# Fitting a nanobody to a cyclophilin-like domain

The surface covered by this nanobody is a patch of strands and adjoining loops, where exposed backbone and polar groups lie beside hydrophobic side chains. It belongs to a cyclophilin TM1367-like domain-containing protein from the TACK group. All structures and binding outcomes here are computed predictions, and none comes from an assay.

Target sequence: MIVSMYKHLSPLTVLHLSRKMPYETHAIRQRDTIVMPLNIIVGKEKSRSVYKRGDVVYSPQEGAIVVFLKNTTPSRAYNIIGEVEEGLDLLDSIKHAESIKIERIEEN

Starting nanobody: QVQLVESGGGLVQAGGSLRLSCAASGSISSFGYTGWYRQAPGKQRELVAAILRGGSIIYADSVKGRFTLSRDNAKNTVYLQMNSLKPEDTAVYYCNVSDNRLYWGQGTQVTVSS

Co-folded model of the target and the binder:
Amino acid sequence: MIVSMYKHLSPLTVLHLSRKMPYETHAIRQRDTIVMPLNIIVGKEKSRSVYKRGDVVYSPQEGAIVVFLKNTTPSRAYNIIGEVEEGLDLLDSIKHAESIKIERIEEN
Amino acid sequence: QVQLVESGGGLVQAGGSLRLSCAASGSISSFGYTGWYRQAPGKQRELVAAILRGGSIIYADSVKGRFTLSRDNAKNTVYLQMNSLKPEDTAVYYCNVSDNRLYWGQGTQVTVSS
Repeated sequence: MIVSMYKHLSPLTVLHLSRKMPYETHAIRQRDTIVMPLNIIVGKEKSRSVYKRGDVVYSPQEGAIVVFLKNTTPSRAYNIIGEVEEGLDLLDSIKHAESIKIERIEEN
Repeated sequence: QVQLVESGGGLVQAGGSLRLSCAASGSISSFGYTGWYRQAPGKQRELVAAILRGGSIIYADSVKGRFTLSRDNAKNTVYLQMNSLKPEDTAVYYCNVSDNRLYWGQGTQVTVSS
């Protein structure tokens, strides 16, 4: 799975996430989201009123990356950090939980 | 480095209860994610319950209503209260923490007899 990050929307969140990579965690299915626990300390940054399937956010409160699998009106504050470029259907196929490694892919 | 110690496993009759503990020591940056997984012989390790940094708890469907996860941040300890145990709950139960890497405990055996 490949995620494209939006450094301009939540720059401190993206910076702190990048400094933690590579990171070993789980991808945990919770209804129409995938939750990936990753502990960084950041405040609220850019949020949206609606998230689309494939949007990737960080929850400062829960300490997790969250991927939306369908369009959702948020019930808590999220920092928008990017979107899934490849592998969203593979991620959506997770029924319970999978162990994962999150790592940065360099771009020119 | 994080060390995890599970305790509280044992043999119990169906319908009975057990309380598992997972005590964490070492340099945990904060008590964020903690999960309980289980593995029965010949099966893959599966998520049972997990608690996130903010206190949200995720349960596997097979244990909802029977198992309760709780956390004591002062003791760096997570508890899994298992009620209404069934023979299919028989497994080795593992505590897991994600803090840059995945850390696993040694496991504690839970055996539920009919």

Numbering is sequential along each chain and follows no antibody scheme. At the start, the binder's CDR3 loop runs along target Tyr23 to His26, CDR1 touches target His26, Ile28, Pro37 and Asn39, and CDR2 spans the area from target Ile28 to the loop around target Glu62.

Every change is made in the binder. Each design is built on, and compared with, the best one so far, called the parent sequence.

## The CDR2 turn and the CDR3 edge

Problem 1. What do Ser56Thr and Asn100Lys do to the starting nanobody?

Solution. The design is predicted to bind better. Lys100 keeps the asparagine's packing on target Tyr23 and its backbone pairing with target Glu24, and adds hydrogen bonds to the backbone of target Lys20 and Pro22. Lysine's long reach toward exposed carbonyls may outweigh the loss at position 56, where threonine gives up serine's hydrogen bonds to target Glu62. Both changes enter the parent sequence.

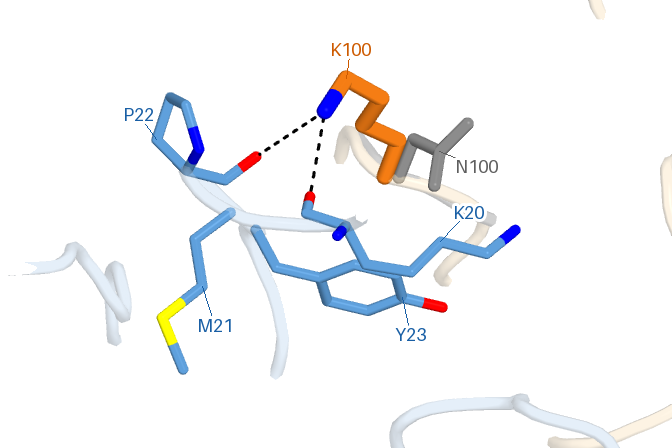
Asn100Lys beside target Lys20, Pro22 and Tyr23, with the old side chain gray, the new one orange and target residues blue. Here and below, any dashes link polar atoms that lie close in one sampled model; the text goes by what most predictions agree on, which may be fewer bonds.

Problem 2. How does the parent sequence respond to Gly54Leu and Asp99Asn?

Solution. The pair is predicted to be very damaging, and no reliable bound arrangement emerges. In the parent sequence, Gly54 pairs its backbone with target Gln61, while Asp99 only grazes target Tyr23. Glycine allows unusual backbone angles, so leucine may disturb this loop as it is currently built.

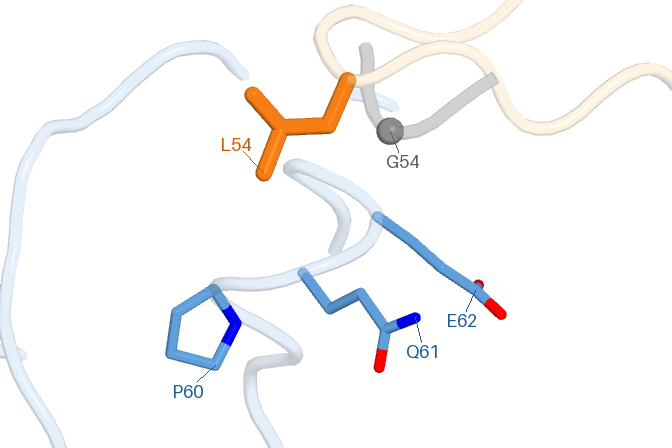
Gly54Leu near target Pro60, Gln61 and Glu62.

Problem 3. What follows from Arg53Phe, Asp99Tyr, Lys100Asp and Leu102Ser?

Solution. Predicted binding is far worse, and the binder cannot be placed with confidence. Phenylalanine cannot supply Arg53's hydrogen bonds to target Asn39 and the backbone of target Ile40 and Pro60. Aspartate lacks lysine's donor group, and serine offers little of Leu102's packing on target Glu24 to His26. Any of these, or the bulkier Tyr99, could contribute.

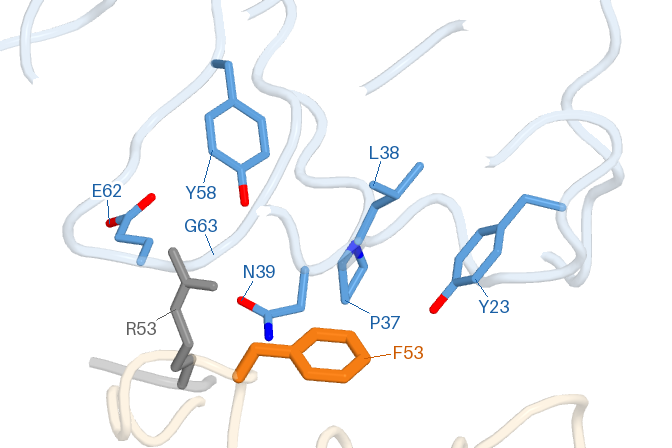
Arg53Phe among target Pro37, Asn39, Glu62 and Gly63.

## The loops around target Asn39

Problem 4. What happens with Arg53Ile and Gly54Leu?

Solution. This design is predicted to bind much worse. Ile53 rests on target Asn39 without arginine's hydrogen bonds, and Leu54 trades backbone pairing for packing on target Gln61 and Glu62. The new packing apparently cannot replace those polar links in this setting.

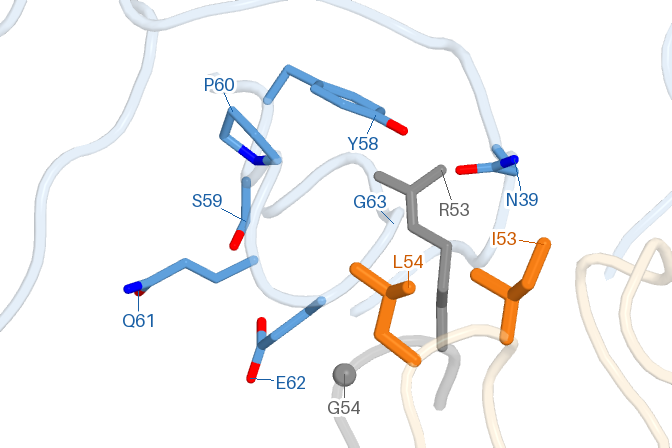
Arg53Ile and Gly54Leu beside target Asn39, Gln61 and Glu62.

Problem 5. How does Gly54Leu fare alongside Gly32Ala?

Solution. The combination is predicted to be damaging. Ala32 packs against target Pro37, Leu38 and Asn39, where glycine had no lasting contact. Leu54, however, touches target Gln61 without the backbone bond, and binder Arg53 loses its bonds to target Ile40 and Pro60. This suggests that altering position 54 unsettles its neighbour.

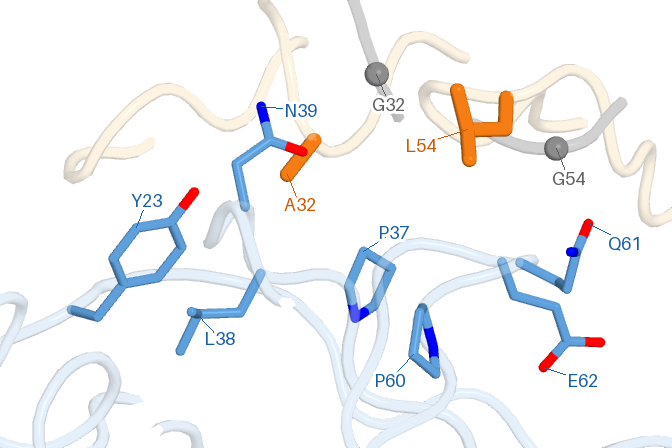
Gly32Ala and Gly54Leu with target Pro37, Leu38, Asn39 and Gln61.

Problem 6. What is the effect of Ser30Asp with Arg53Ile?

Solution. The prediction is for worse binding. Asp30 swaps a hydrogen bond to target Asn39 for a salt bridge with target Lys20. Ile53 packs on target Asn39 and Glu62, but arginine's hydrogen bonds vanish, as does the bond from binder Gly54 to target Gln61. An exposed salt bridge may be too little compensation.

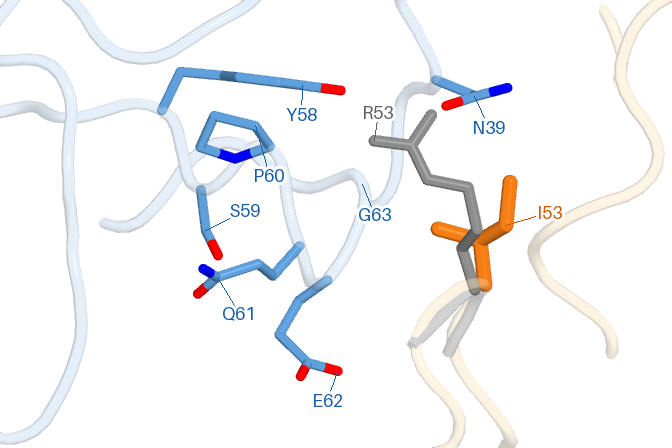
Arg53Ile near target Asn39, Pro60 and Glu62.

## The strand around target His26

Problem 7. What do Gly54Ser and Leu102Met bring?

Solution. Together they are predicted to be strongly damaging. Met102 keeps leucine's contacts with target Glu24 to His26 and also reaches target Ser99. Ser54 packs on target Glu62 but drops the backbone bond to target Gln61, and binder Arg101 leaves target Glu24. These modest shifts do not fully explain so large a decline.

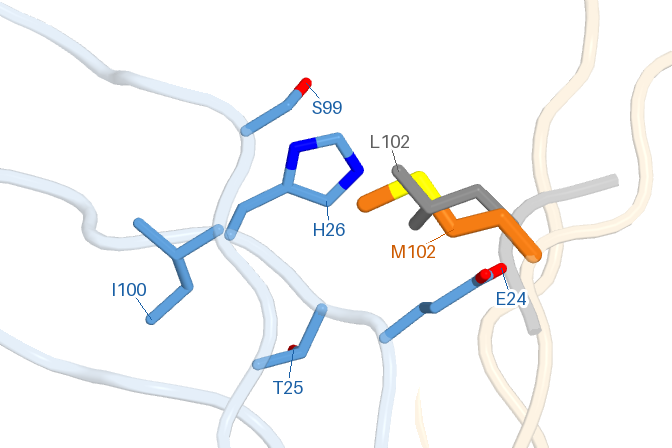
Leu102Met against target Glu24, Thr25, His26 and Ser99.

Problem 8. How do Tyr33Gly and Leu102Gln affect the interface?

Solution. The design is predicted to bind worse. Tyr33 lies across target His26, Ile28 and Pro37, whereas glycine merely brushes the proline. Gln102 hydrogen-bonds to target Thr25 and His26, but both it and binder Ser98 lose backbone links to target Glu24. The new polar contacts probably cannot offset a missing ring and looser strand pairing.

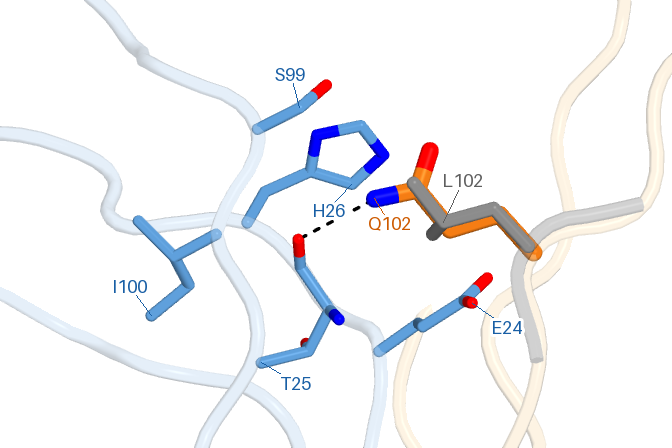
Leu102Gln beside target Glu24, Thr25 and His26.

Problem 9. What comes of Tyr33Leu and Lys100Asp?

Solution. Binding is predicted to be far worse. Leu33 still meets target His26 and Pro37 but misses target Ile28. Asp100 loses lysine's bonds to target Lys20, Pro22 and Glu24 and hardly reaches target Tyr23. A short, negative side chain seems poorly suited to a site lined with backbone carbonyls.

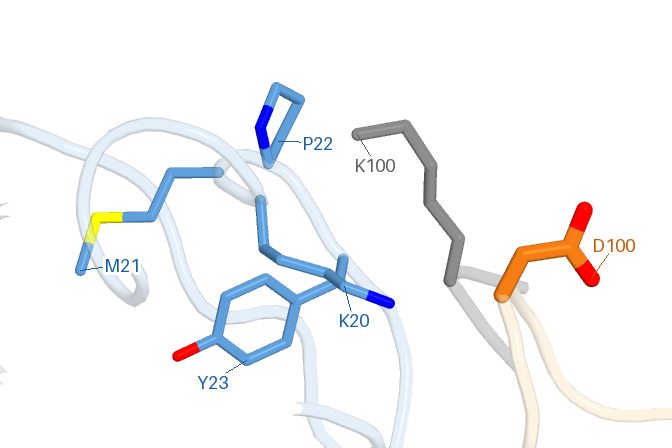
Lys100Asp near target Lys20, Pro22 and Tyr23.

## CDR2 and its neighbours

Problem 10. What results from Leu52Gly, Arg53Asn, Thr56Asn and Asp99Asn?

Solution. The set is predicted to be severely damaging, leaving no dependable model of the complex. Glycine removes the side chain that covers target Val35 and Pro37, and Asn53 is probably too short to span arginine's partners. Positions 56 and 99 have only faint contacts to lose, making them less likely causes.

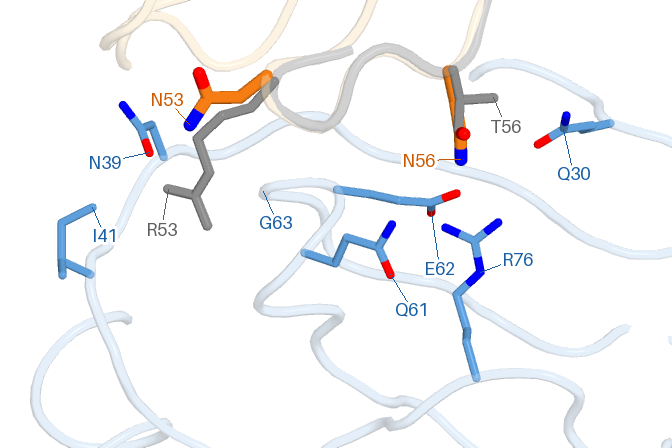
Arg53Asn and Thr56Asn laid onto the parent sequence's pose, near target Gln30, Asn39 and Glu62.

Problem 11. How does the binder fare with Gly32Ala, Tyr33Phe, Leu52Phe and Arg53Ile?

Solution. These changes are predicted to be advantageous. Ala32 gains packing on target Pro37 and Leu38, and Phe33 keeps tyrosine's partners. Phe52 holds target Val35 and Pro37 while exchanging target Glu62 for Ile28. Ile53 only packs on target Asn39, and binder Gly54 loses its bond to target Gln61.

Fuller coverage of the hydrophobic patch plausibly makes up for the lost hydrogen bonds, although no single change can take the credit. All four join the parent sequence.

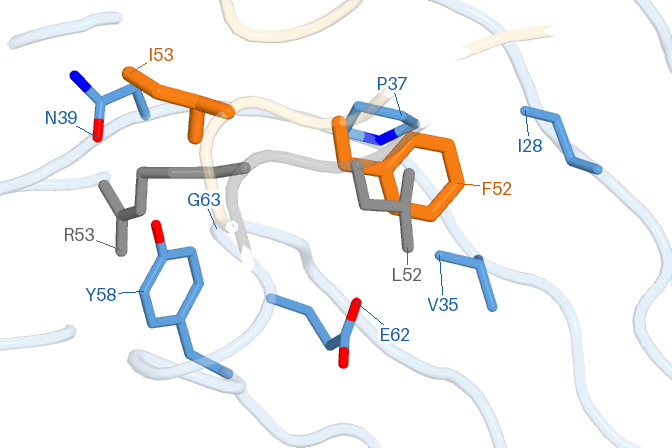
Arg53Ile and Leu52Phe with target Ile28, Val35, Pro37 and Asn39.

Problem 12. What do Ser30Leu, Gly54Ser, Ile58Val and Ser98Ala do to this parent sequence?

Solution. Much worse binding is predicted. Leu30 finds no stable partner, and Ser54 remains peripheral. Val58 meets target Gln30 instead of Ile28, while Ala98 trades serine's contacts with target Glu24 and Thr25 for a backbone bond to target Asn39. Binder Ala32 and Phe52 also lose packing, suggesting that the interface shifts as a whole.

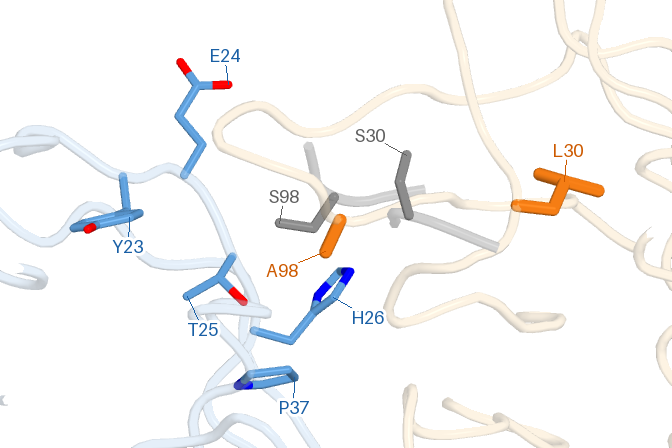
Ser98Ala and Ser30Leu with target Tyr23, Glu24, Thr25 and Pro37.

Problem 13. What is the outcome of Gly54Asn with Lys100Trp?

Solution. The pair is predicted to be damaging. Asn54 gains a hydrogen bond to the backbone of target Gln61. Trp100 keeps the pairing with target Glu24 and spreads over target Lys20, Tyr23, Asn39 and Ile40, but loses lysine's bond to the Lys20 backbone. That bond may matter more than added bulk, though the contacts do not settle it.

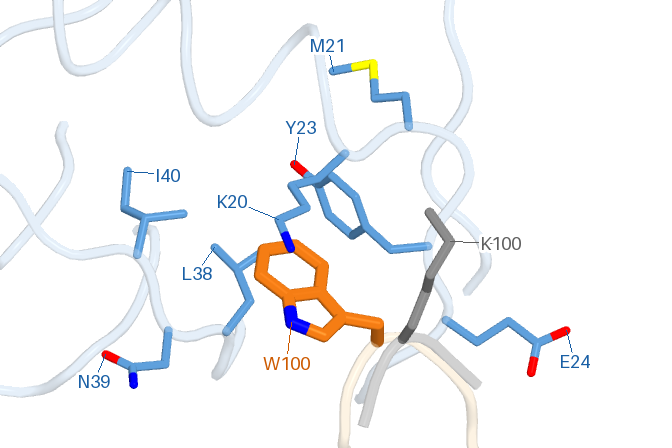
Lys100Trp among target Lys20, Tyr23, Asn39 and Ile40.

Problem 14. What do Gly54Leu and Asp99Asn do in the current parent sequence?

Solution. Here they are predicted to be advantageous, and both are kept. Leu54 packs on target Ile41 and Glu62, where glycine had only glancing contact with the loop, and Asn99 stays at the margin. Binder Ser30 gains a backbone bond to target Asn39, while Ala32 trades target Pro37 for Tyr23 and Asn39.

The same pair is predicted to be very damaging in design 2. With arginine's network and glycine's backbone bond already gone, leucine may now have little to disrupt.

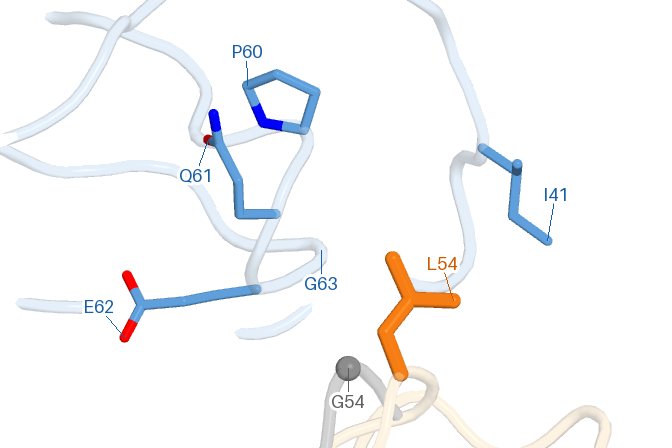
Gly54Leu against target Ile41, Gln61 and Glu62.

## The hydrophobic patch and the strand beside it

Problem 15. What happens with Phe52Asn and Arg101Lys?

Solution. The design is predicted to bind far worse. Phe52 covers target Ile28, Val35, Pro37 and Ala64, whereas asparagine offers only a hydrogen bond to the backbone of target Glu62. Lys101 still touches target Glu24 but loses arginine's salt bridge. Uncovering the hydrophobic patch is a likely cost, and the lost charge pair may add to it.

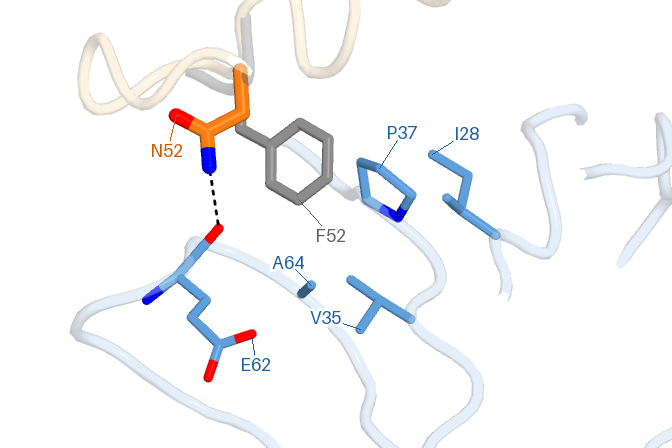
Phe52Asn near target Ile28, Val35, Pro37 and Glu62.

Problem 16. How do Phe52Tyr, Leu54Val, Arg101Met and Leu102Glu fare?

Solution. They are predicted to be highly damaging, and no convincing binding geometry appears. Tyr52 would bring a hydroxyl to a nonpolar patch, and Val54 has less reach toward target Ile41. Met101 cannot form the salt bridge to target Glu24, while Glu102 would put a like charge beside it. Their separate effects are unknown.

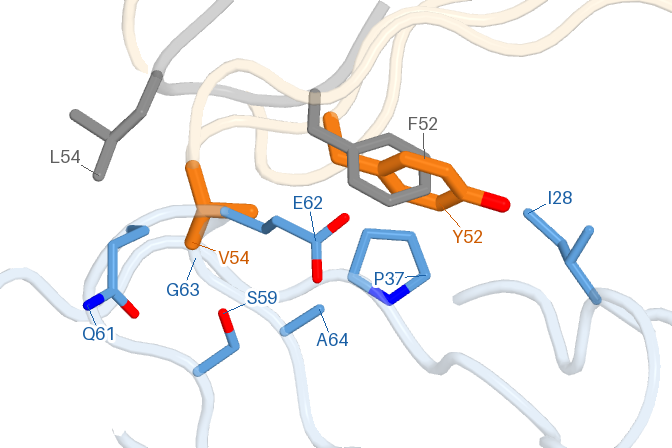
Phe52Tyr and Leu54Val laid onto the parent sequence's pose, near target Ile28, Pro37 and Glu62.

Problem 17. What follows from Ile53Ser and Leu102Val?

Solution. Predicted binding is considerably worse. Ser53 hydrogen-bonds to target Asn39 instead of packing on it, and binder Ala32 and Leu54 each lose partners. Val102 keeps the backbone bond to target Glu24 but falls short of target His26 and Ser99. Both smaller side chains probably leave the interface less well filled.

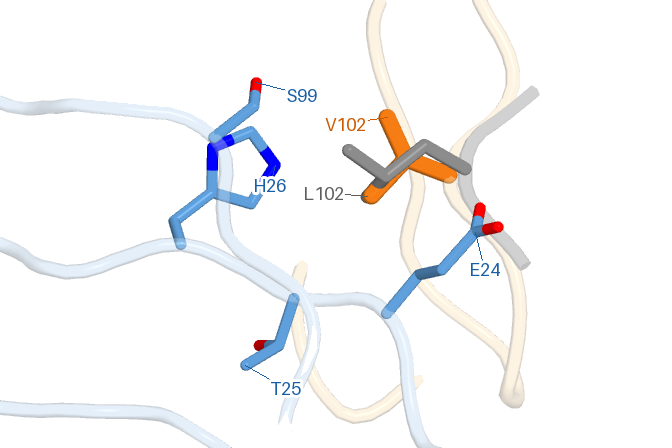
Leu102Val with target Glu24, Thr25, His26 and Ser99.

Problem 18. What is the effect of Phe52Gly and Ile53Leu?

Solution. The pair is predicted to be very damaging. Leu53 keeps contact with target Asn39 and adds target Ile41, but Gly52 retains none of phenylalanine's packing. As in design 15, the result is consistent with a need to cover the patch around target Val35.

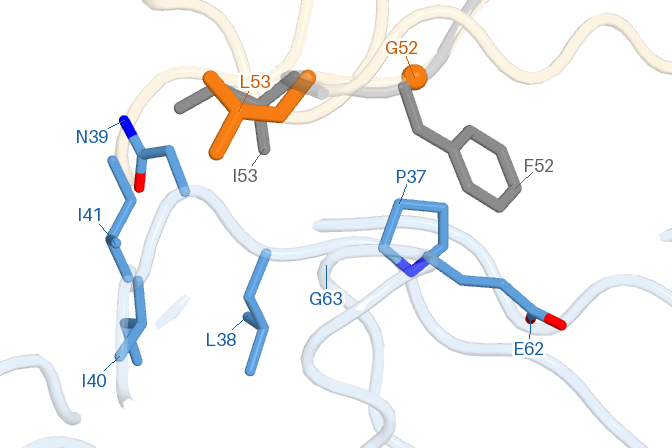
Ile53Leu and Phe52Gly near target Pro37, Asn39 and Ile41.

Problem 19. What do Ile53His and Leu102Lys produce?

Solution. The binder is predicted to bind much worse. His53 still packs on target Asn39. Lys102 keeps leucine's contacts with target Glu24 to His26 and hydrogen-bonds to target Ser99, while binder Lys100 loses its bond to target Pro22. With so much preserved, the contacts explain little, although partly burying polar groups may be costly.

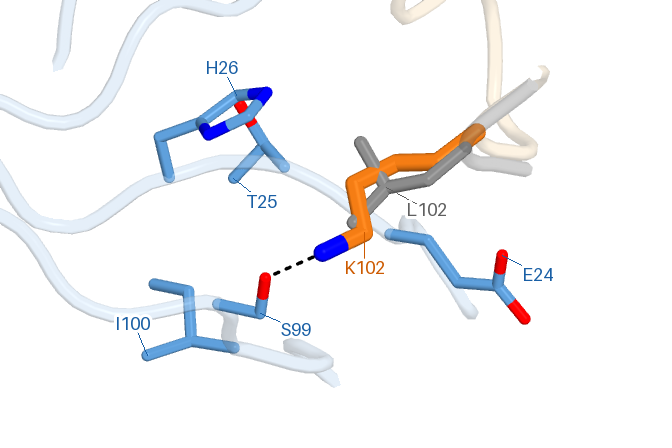
Leu102Lys beside target Glu24, Thr25, His26 and Ser99.

## What this target wants from a binder

Design 14 is the best overall and is predicted to bind far better than the starting nanobody. It carries Gly32Ala, Tyr33Phe, Leu52Phe, Arg53Ile, Gly54Leu, Ser56Thr, Asp99Asn and Asn100Lys.

Final sequence: QVQLVESGGGLVQAGGSLRLSCAASGSISSFAFTGWYRQAPGKQRELVAAIFILGTIIYADSVKGRFTLSRDNAKNTVYLQMNSLKPEDTAVYYCNVSNKRLYWGQGTQVTVSS

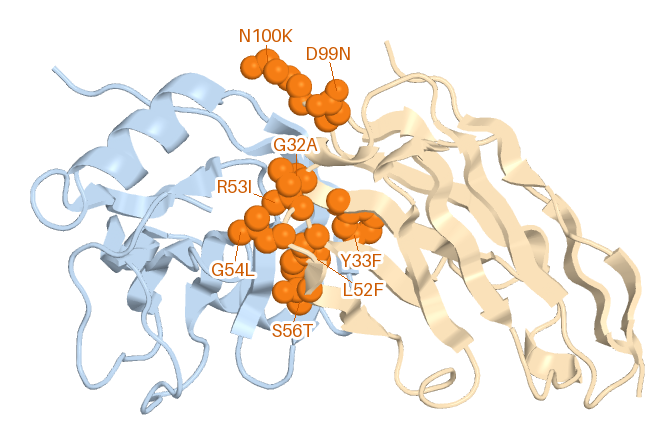
The final complex, with the target pale blue, the binder pale orange and side chains that differ from the start as orange spheres.

The predictions favor a hydrophobic centre, with binder Phe33 and Phe52 over target Ile28 and Pro37, supported by Ile58 and a small Ala32. With that centre in place, they favor aliphatic side chains at binder positions 53 and 54, against target Asn39 and Ile41.

Along the target strand, they favor Ser98 bonding to the backbone, a long donor such as Lys100 reaching target Lys20 and Pro22, Arg101 pairing with target Glu24, and Leu102 packing on target Glu24 to His26. Binder Tyr37 and Asn96 hydrogen-bond to target His26, but neither is varied.

Because changes always come in groups, these preferences are inferences. The predictions argue against small or polar residues at binder position 52, losing the ring at 33, aspartate at 100, replacing Leu102, and altering Gly54 while Arg53 still holds its hydrogen-bond network.